Side-chain changes in a minibinder against a Bacteroidota pyrophosphokinase

The target was 2-amino-4-hydroxy-6-hydroxymethyldihydropteridine pyrophosphokinase from Bacteroidota, modelled with this sequence: MVDVFLLLGSNLGDRKLFLDEAIKYVSERVGYIKKVSSVYETQAWGVTTLPDYLNQVLLVQTKLTAHEVLQTVLDIELILGRVREEKWGSRVIDIDILFYGHEVIDEPDLQVPHPQLHNRRFTLEPLVELAPDLVHPALKKTVQHLKTELTDSLIVKKIYF

The 66-residue minibinder began as: RRFFAAKDQEEARARYLYRQYSDAIDAGRYPPTAREALEKYAGDPRLPPEQRRAFRELLERYLAAQ

The two are predicted to dock like this:
Amino acid sequence: MVDVFLLLGSNLGDRKLFLDEAIKYVSERVGYIKKVSSVYETQAWGVTTLPDYLNQVLLVQTKLTAHEVLQTVLDIELILGRVREEKWGSRVIDIDILFYGHEVIDEPDLQVPHPQLHNRRFTLEPLVELAPDLVHPALKKTVQHLKTELTDSLIVKKIYF
Amino acid sequence: RRFFAAKDQEEARARYLYRQYSDAIDAGRYPPTAREALEKYAGDPRLPPEQRRAFRELLERYLAAQ
């Protein structure tokens, strides 16, 4: 069994509903969900009309390999719906692999840990909530430490439902 | 249960991969595997022209940093 951290994101439609549906499919197809973070909202630059993202992190215990996890999350994204492909930034749900155990995977079709996680407040806030002492296997720093190094000034706030 | 065409699956994989490499390059990281992957998708006739162009532009950013 391997511990996997997944980042869910939604900025289109009923965002909370899509997060909840994604959690359901992850529990059915990826593995046992050990922890679920609070939902965090990120404002996309203060003067933009773009919808704000909701983000949530899952800690999942899985028997799947990293590539099987990737294929499974891609399938879940397809199940929950396709958005118009004219713009790649508009989706009902994104599911990103943040960590796969302690592995560093650097392959043409898969980068683990996620290459930007340490630079993004909307990722590190929920991640630190779940596992502040988790060590990034490549950077050799805890996620809590990585959060203290953030220069990302986007406003990220915990949302209560 | 929904069934997805091979084109849909390949576009989903391309979108995920573009997101991953775009994120890496924006962070100032240049994974050694990126060149092969970006070249593959930039020249893939199964992808819409707009997507092929996006991969080509990302490849150019990668190469310019080498």

The site on the target included a helical patch around L74 and L78, a loop bearing W88, the acidic strand residues D94 and D96, and a largely polar stretch from D106 to R120. All structures and effects on binding were computed, not measured. Each round changed the parent sequence, meaning the best design up to that point.

1. Y21L, in the binder's first helix, was predicted to boost binding. The starting design had no reliable placement on the target, and L21 made no consistent contact, so the contacts left the gain unexplained. The variant became the parent sequence.

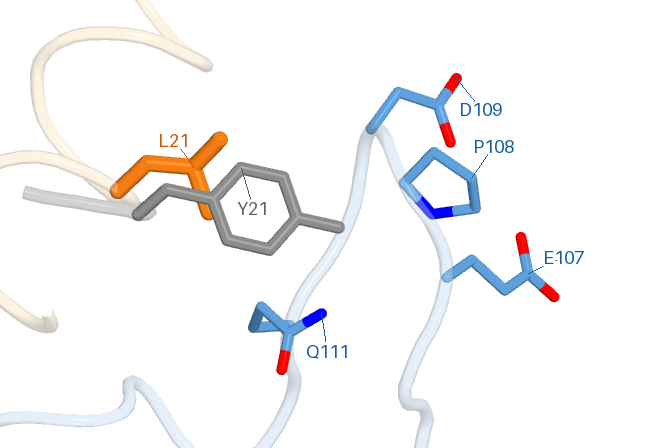
Y21L near target E107, P108, D109 and Q111, with the old side chain gray, the new one orange and target residues blue. Only one of the repeated predictions is pictured each time, with dashes for its possible hydrogen bonds; the description keeps to bonds found in a majority of the models.

2. D23E/A24S, also in helix 1, was predicted to boost binding greatly. D23 had lain against target H114, Q116 and R120, with a backbone hydrogen bond to Q116 and a salt bridge to R120; the longer E23 kept the bridge and the Q116 packing. A24 had touched target P115, whereas the S24 hydroxyl hydrogen-bonded to Q116. The pair may have suited this polar loop better, though neither change could be credited alone. Both were carried forward.

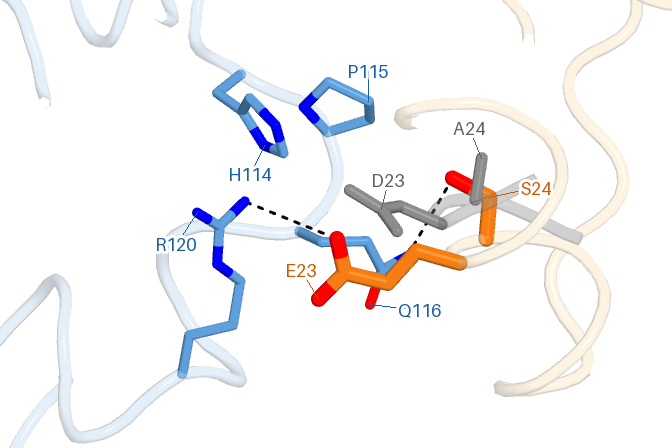
D23E/A24S beside target H114, P115, Q116 and R120.

3. With A12L, predicted binding diminished sharply. The small A12 of helix 1 had nestled against target L74 and L78, and the variant could no longer be placed with confidence. Although the patch was hydrophobic, it probably lacked room for leucine.

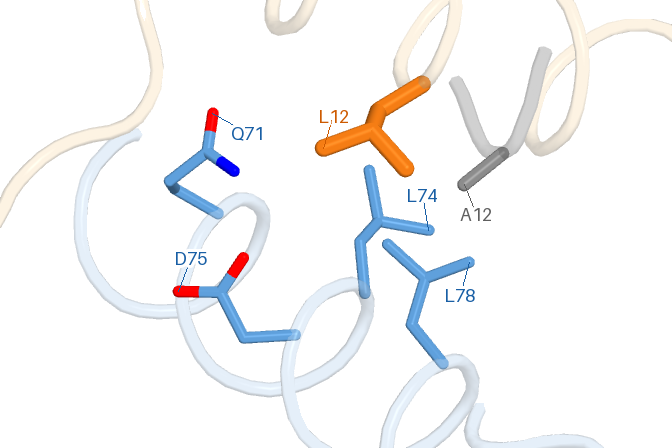
A12L with target Q71, L74, D75 and L78.

4. T33L, in helix 2, was predicted to diminish binding severely. T33 had hydrogen-bonded to target D106 and Q111 and rested on P108. Leucine, which has no hydroxyl, merely leaned against target D106 and E107, suggesting that this spot called for a polar group.

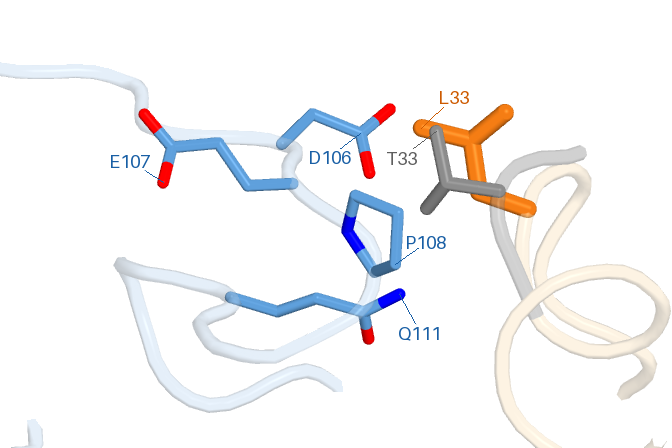
T33L with target D106, E107, P108 and Q111.

5. R1K/Q51T diminished predicted binding. Binder R1 had sat near the like charge of target R29, which K1 only grazed. In helix 3, T51 kept the packing of Q51 on target W88 and added a hydrogen bond, while binder E50 gained contact with that ring and F55 lost it. The cost could not be assigned to either change.

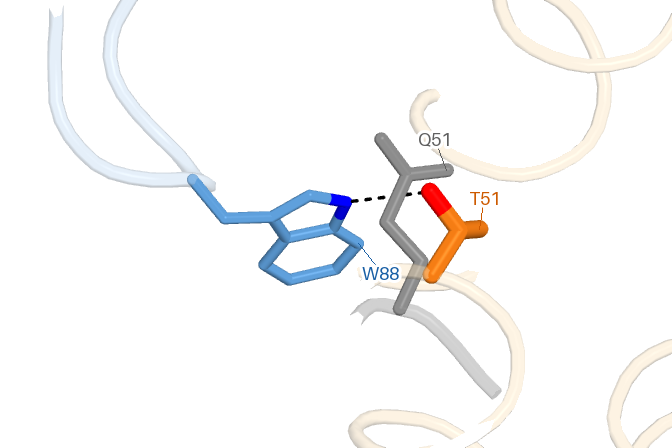
Q51T beside target W88.

6. L21Y, reversing the first change, was predicted to boost binding strongly. Where leucine had found no lasting partner, tyrosine hydrogen-bonded to the backbone of target P108 and lay against Q111. Given the opposite result in round 1, its reach and hydroxyl apparently paid off only with D23E/A24S in place. This variant became the parent sequence.

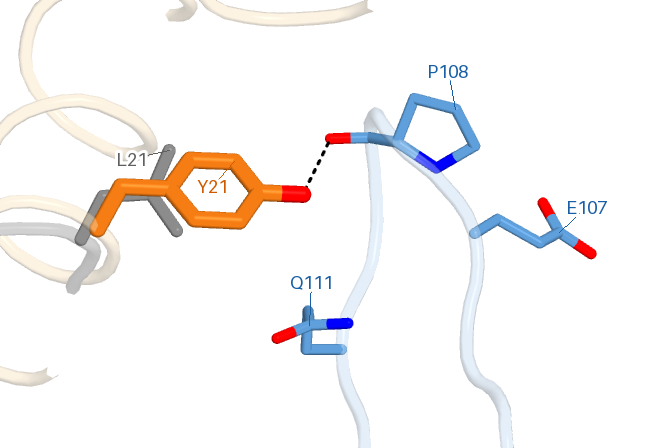
L21Y with target E107, P108 and Q111.

7. Q51L was predicted to diminish binding greatly. Both side chains touched target W88, but with leucine, binder F55 left that ring, R15 lost its salt bridge to target D94 and E23 left target Q116. Binder R19 gained a bridge to target E77 but approached the positive R91. A greasier contact seemingly came at the price of disturbing the wider interface.

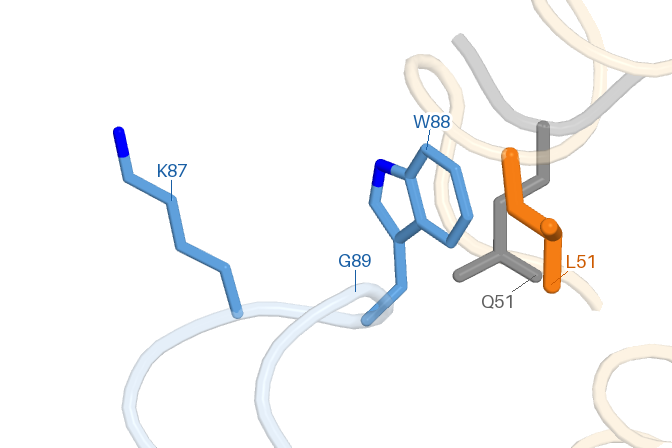
Q51L with target K87, W88 and G89.

8. R13V, in helix 1, sharply diminished predicted binding. R13 had hydrogen-bonded to target Q71 while lying against L74, and the variant had no dependable pose. Short, nonpolar valine presumably could not stand in for a long chain with a polar tip.

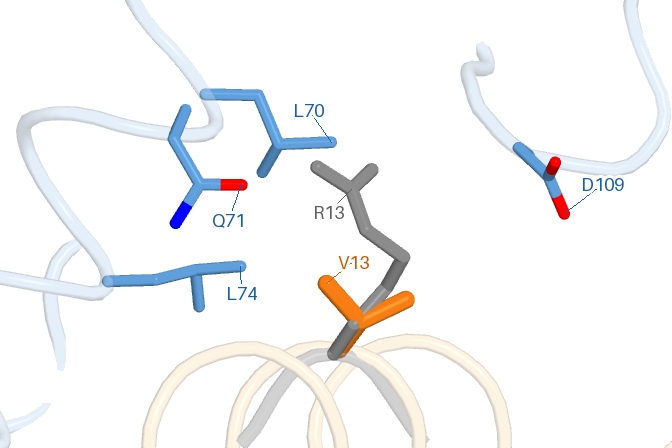
R13V laid onto the pose of the parent sequence, with target L70, Q71, L74 and D109.

9. E23T was predicted to diminish binding. Threonine stayed against target Q116 but gave up the salt bridge to R120, and a new bridge from binder R19 to target E77 evidently did not compensate. Both aspartate and glutamate had paired with R120, pointing to a role for negative charge here.

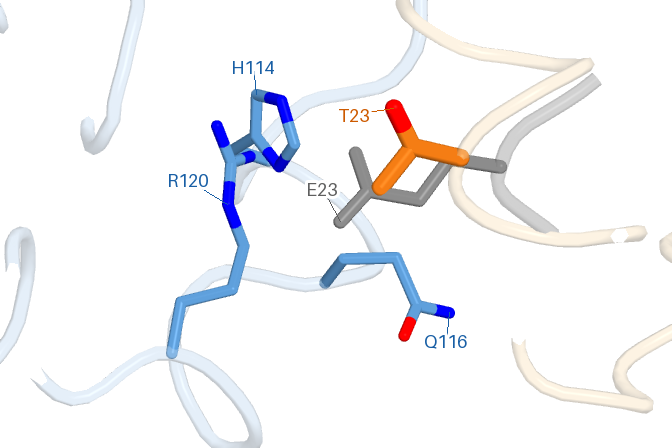
E23T with target H114, Q116 and R120.

10. For F4Y/L17Q, the prediction was greatly diminished binding. Y4, in the binder's opening loop, covered target L78 and I79 as F4 had. Q17 kept the contact of L17 with target D109 and added hydrogen bonds to its backbone and to Q111. Other hydrogen bonds formed nearby, but binder T33 lost its bond to target Q111, and Q20 and E23 came off target P115 and Q116. New hydrogen bonds thus did not guarantee a gain, and neither change was tested alone.

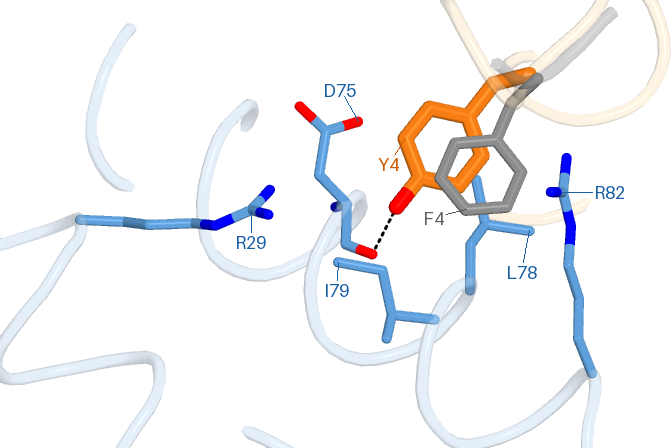
F4Y with target R29, D75, L78, I79 and R82.

11. R19K, in helix 1, was predicted to diminish binding severely. Arginine had formed salt bridges with target D94 and D96, whereas lysine held only D96, and the binder shifted. The charge was the same, so the broad guanidinium group was probably what allowed arginine to span the acidic pair.

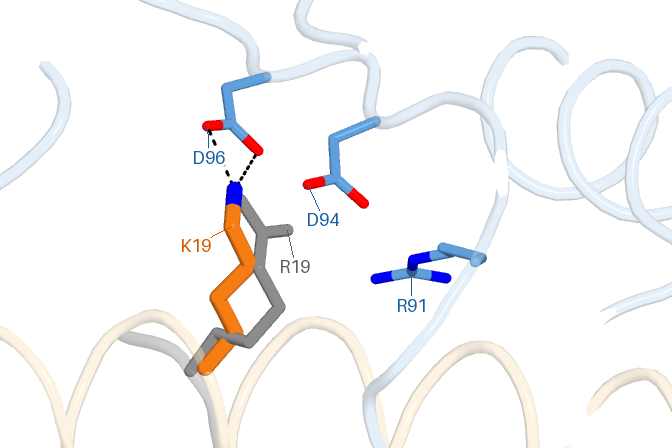
R19K with target R91, D94 and D96.

12. After R13E, predicted binding diminished steeply. No trustworthy pose remained once the arginine that met target Q71 and L74 was gone. Glutamate is shorter and may also have been repelled by nearby target D109, though the valine result suggested that losing arginine was costly in itself.

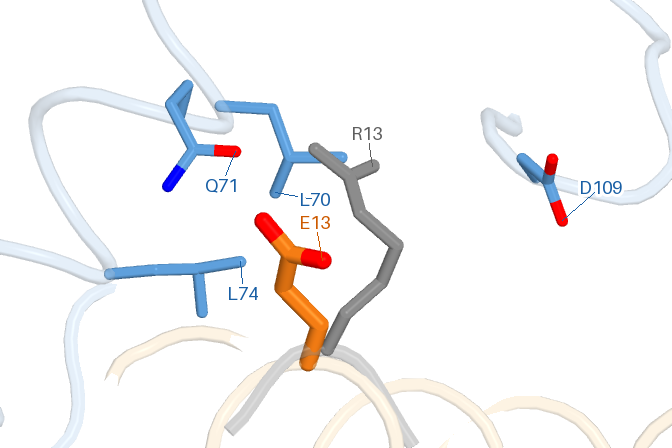
R13E laid onto the pose of the parent sequence, with target L70, Q71, L74 and D109.

13. Y18M, in helix 1, was predicted to diminish binding greatly. Methionine still touched target W88, as tyrosine had, but the binder moved, separating its F55 from W88 and breaking the hydrogen bond from its S24 to target Q116. A flat ring likely braced the tryptophan better than a flexible chain did.

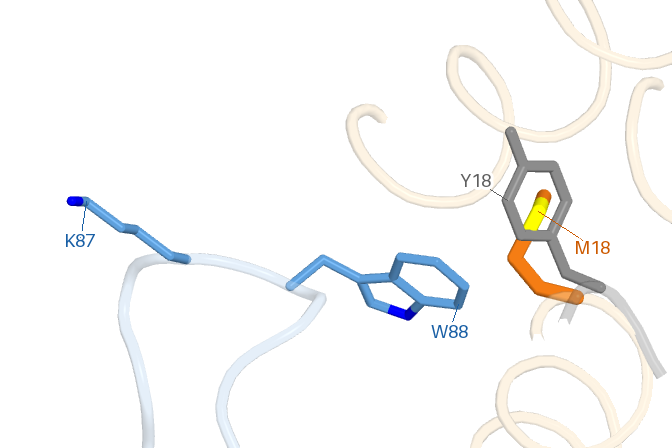
Y18M beside target K87 and W88.

14. A12V strongly diminished predicted binding. Valine kept alanine's contact with target L74 but not L78, and in the shifted pose binder Y16 lost its hydrogen bond to the backbone of target I97. Together with A12L, this implied a fit too close for even modest extra bulk.

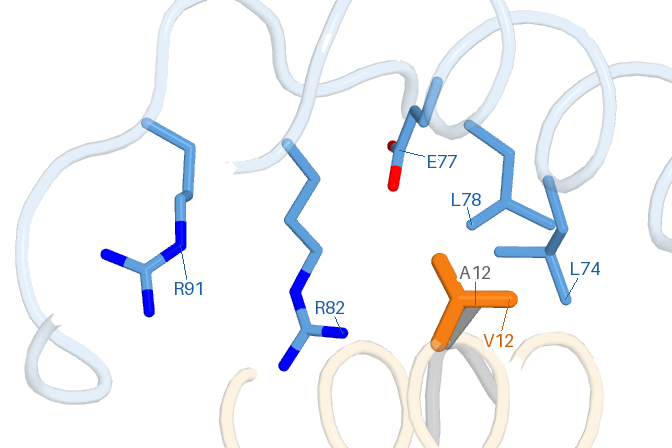
A12V with target L74, E77, L78, R82 and R91.

15. T33S was predicted to diminish binding. Serine retained the packing against target D106, E107 and P108 and the hydrogen bond to Q111, and even added a bond to D106. The contacts did not explain the loss; threonine's methyl group may have helped to fill space or orient the hydroxyl.

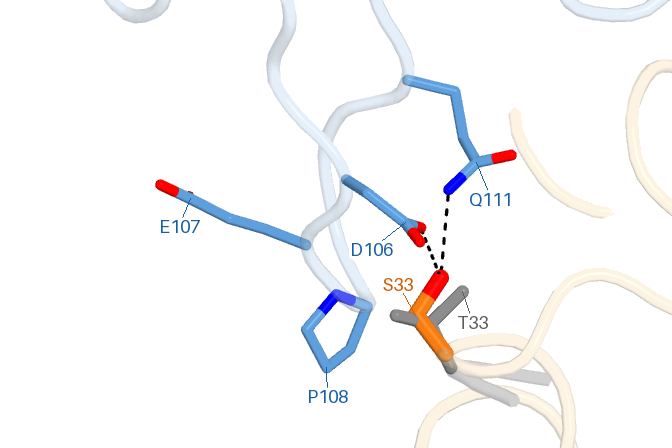
T33S with target D106, E107, P108 and Q111.

16. With Y41M, in helix 2, binding was predicted to diminish sharply. Y41 had only brushed target D109, and M41 had no regular partner. Yet the binder shifted, and its A12, Y16 and E23 lost contacts with target L74, I97 and Q116, respectively. The tyrosine perhaps supported the arrangement of the binder's own helices.

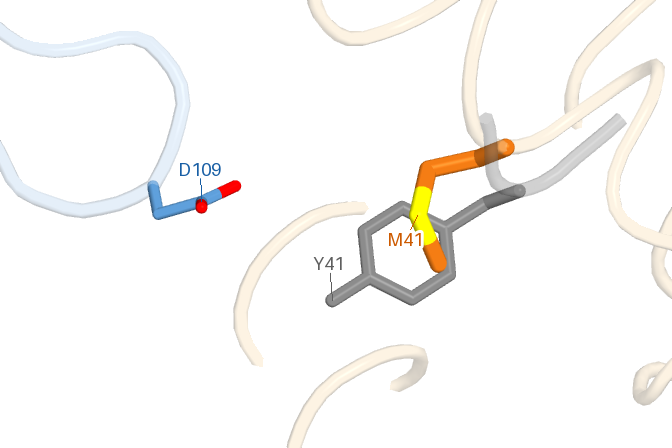
Y41M near target D109.

17. Y18R diminished predicted binding severely. The tyrosine had rested on target W88, and the arginine variant could not be reliably placed. Arginine can stack on tryptophan, but this result, like that for methionine, suggested a preference for an aromatic ring.

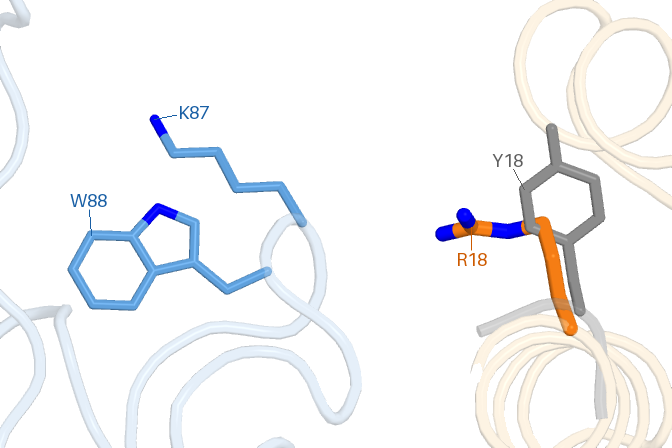
Y18R beside target K87 and W88.

18. R29D, in the loop after the binder's first helix, was predicted to boost binding. Arginine had only skimmed target Q116, H118 and N119, while aspartate hydrogen-bonded to Q116. A short acceptor plausibly suited that partner better, and the change was kept.

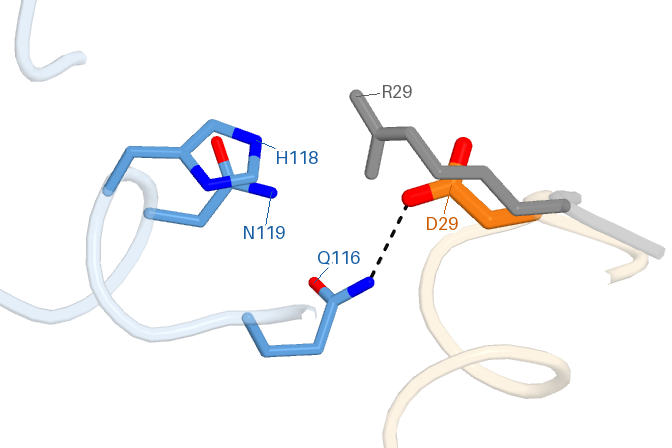
R29D with target Q116, H118 and N119.

The best design overall differed from the start by D23E/A24S/R29D, had a confidently modelled interface and was predicted to bind far better. Its sequence was: RRFFAAKDQEEARARYLYRQYSESIDAGDYPPTAREALEKYAGDPRLPPEQRRAFRELLERYLAAQ

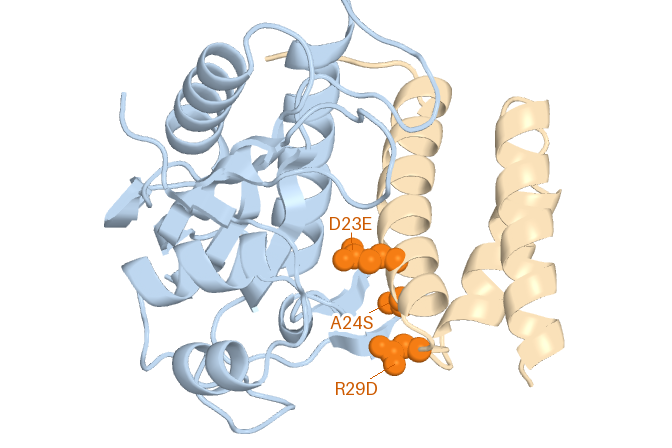
The final complex, with the target pale blue, the binder pale orange and side chains that differ from the start as orange spheres.

The predictions favored an interface carried mainly by the binder's first helix. Against the target's helical patch, they favored a small alanine at binder position 12 and an arginine at 13 reaching target Q71, with binder F4 and Y16 supplying aromatic packing. Target W88 was best served by aromatic Y18, alongside Q51 and F55 from helix 3. The acidic target pair D94 and D96 called for arginine at binder position 19, supported by R15.

Along the target's polar stretch, the favored binder had an acid at position 23 for target R120, and the short polar S24 and D29 for target Q116, although S24 was only tested together with E23. In that setting, tyrosine at binder position 21 and threonine at 33 best engaged target P108 and Q111. The predictions disfavored bulk at binder position 12, loss of arginine at 13 or 19, leucine at 33 or 51, and loss of the ring at 18 or 41, even though Y41 scarcely met the target.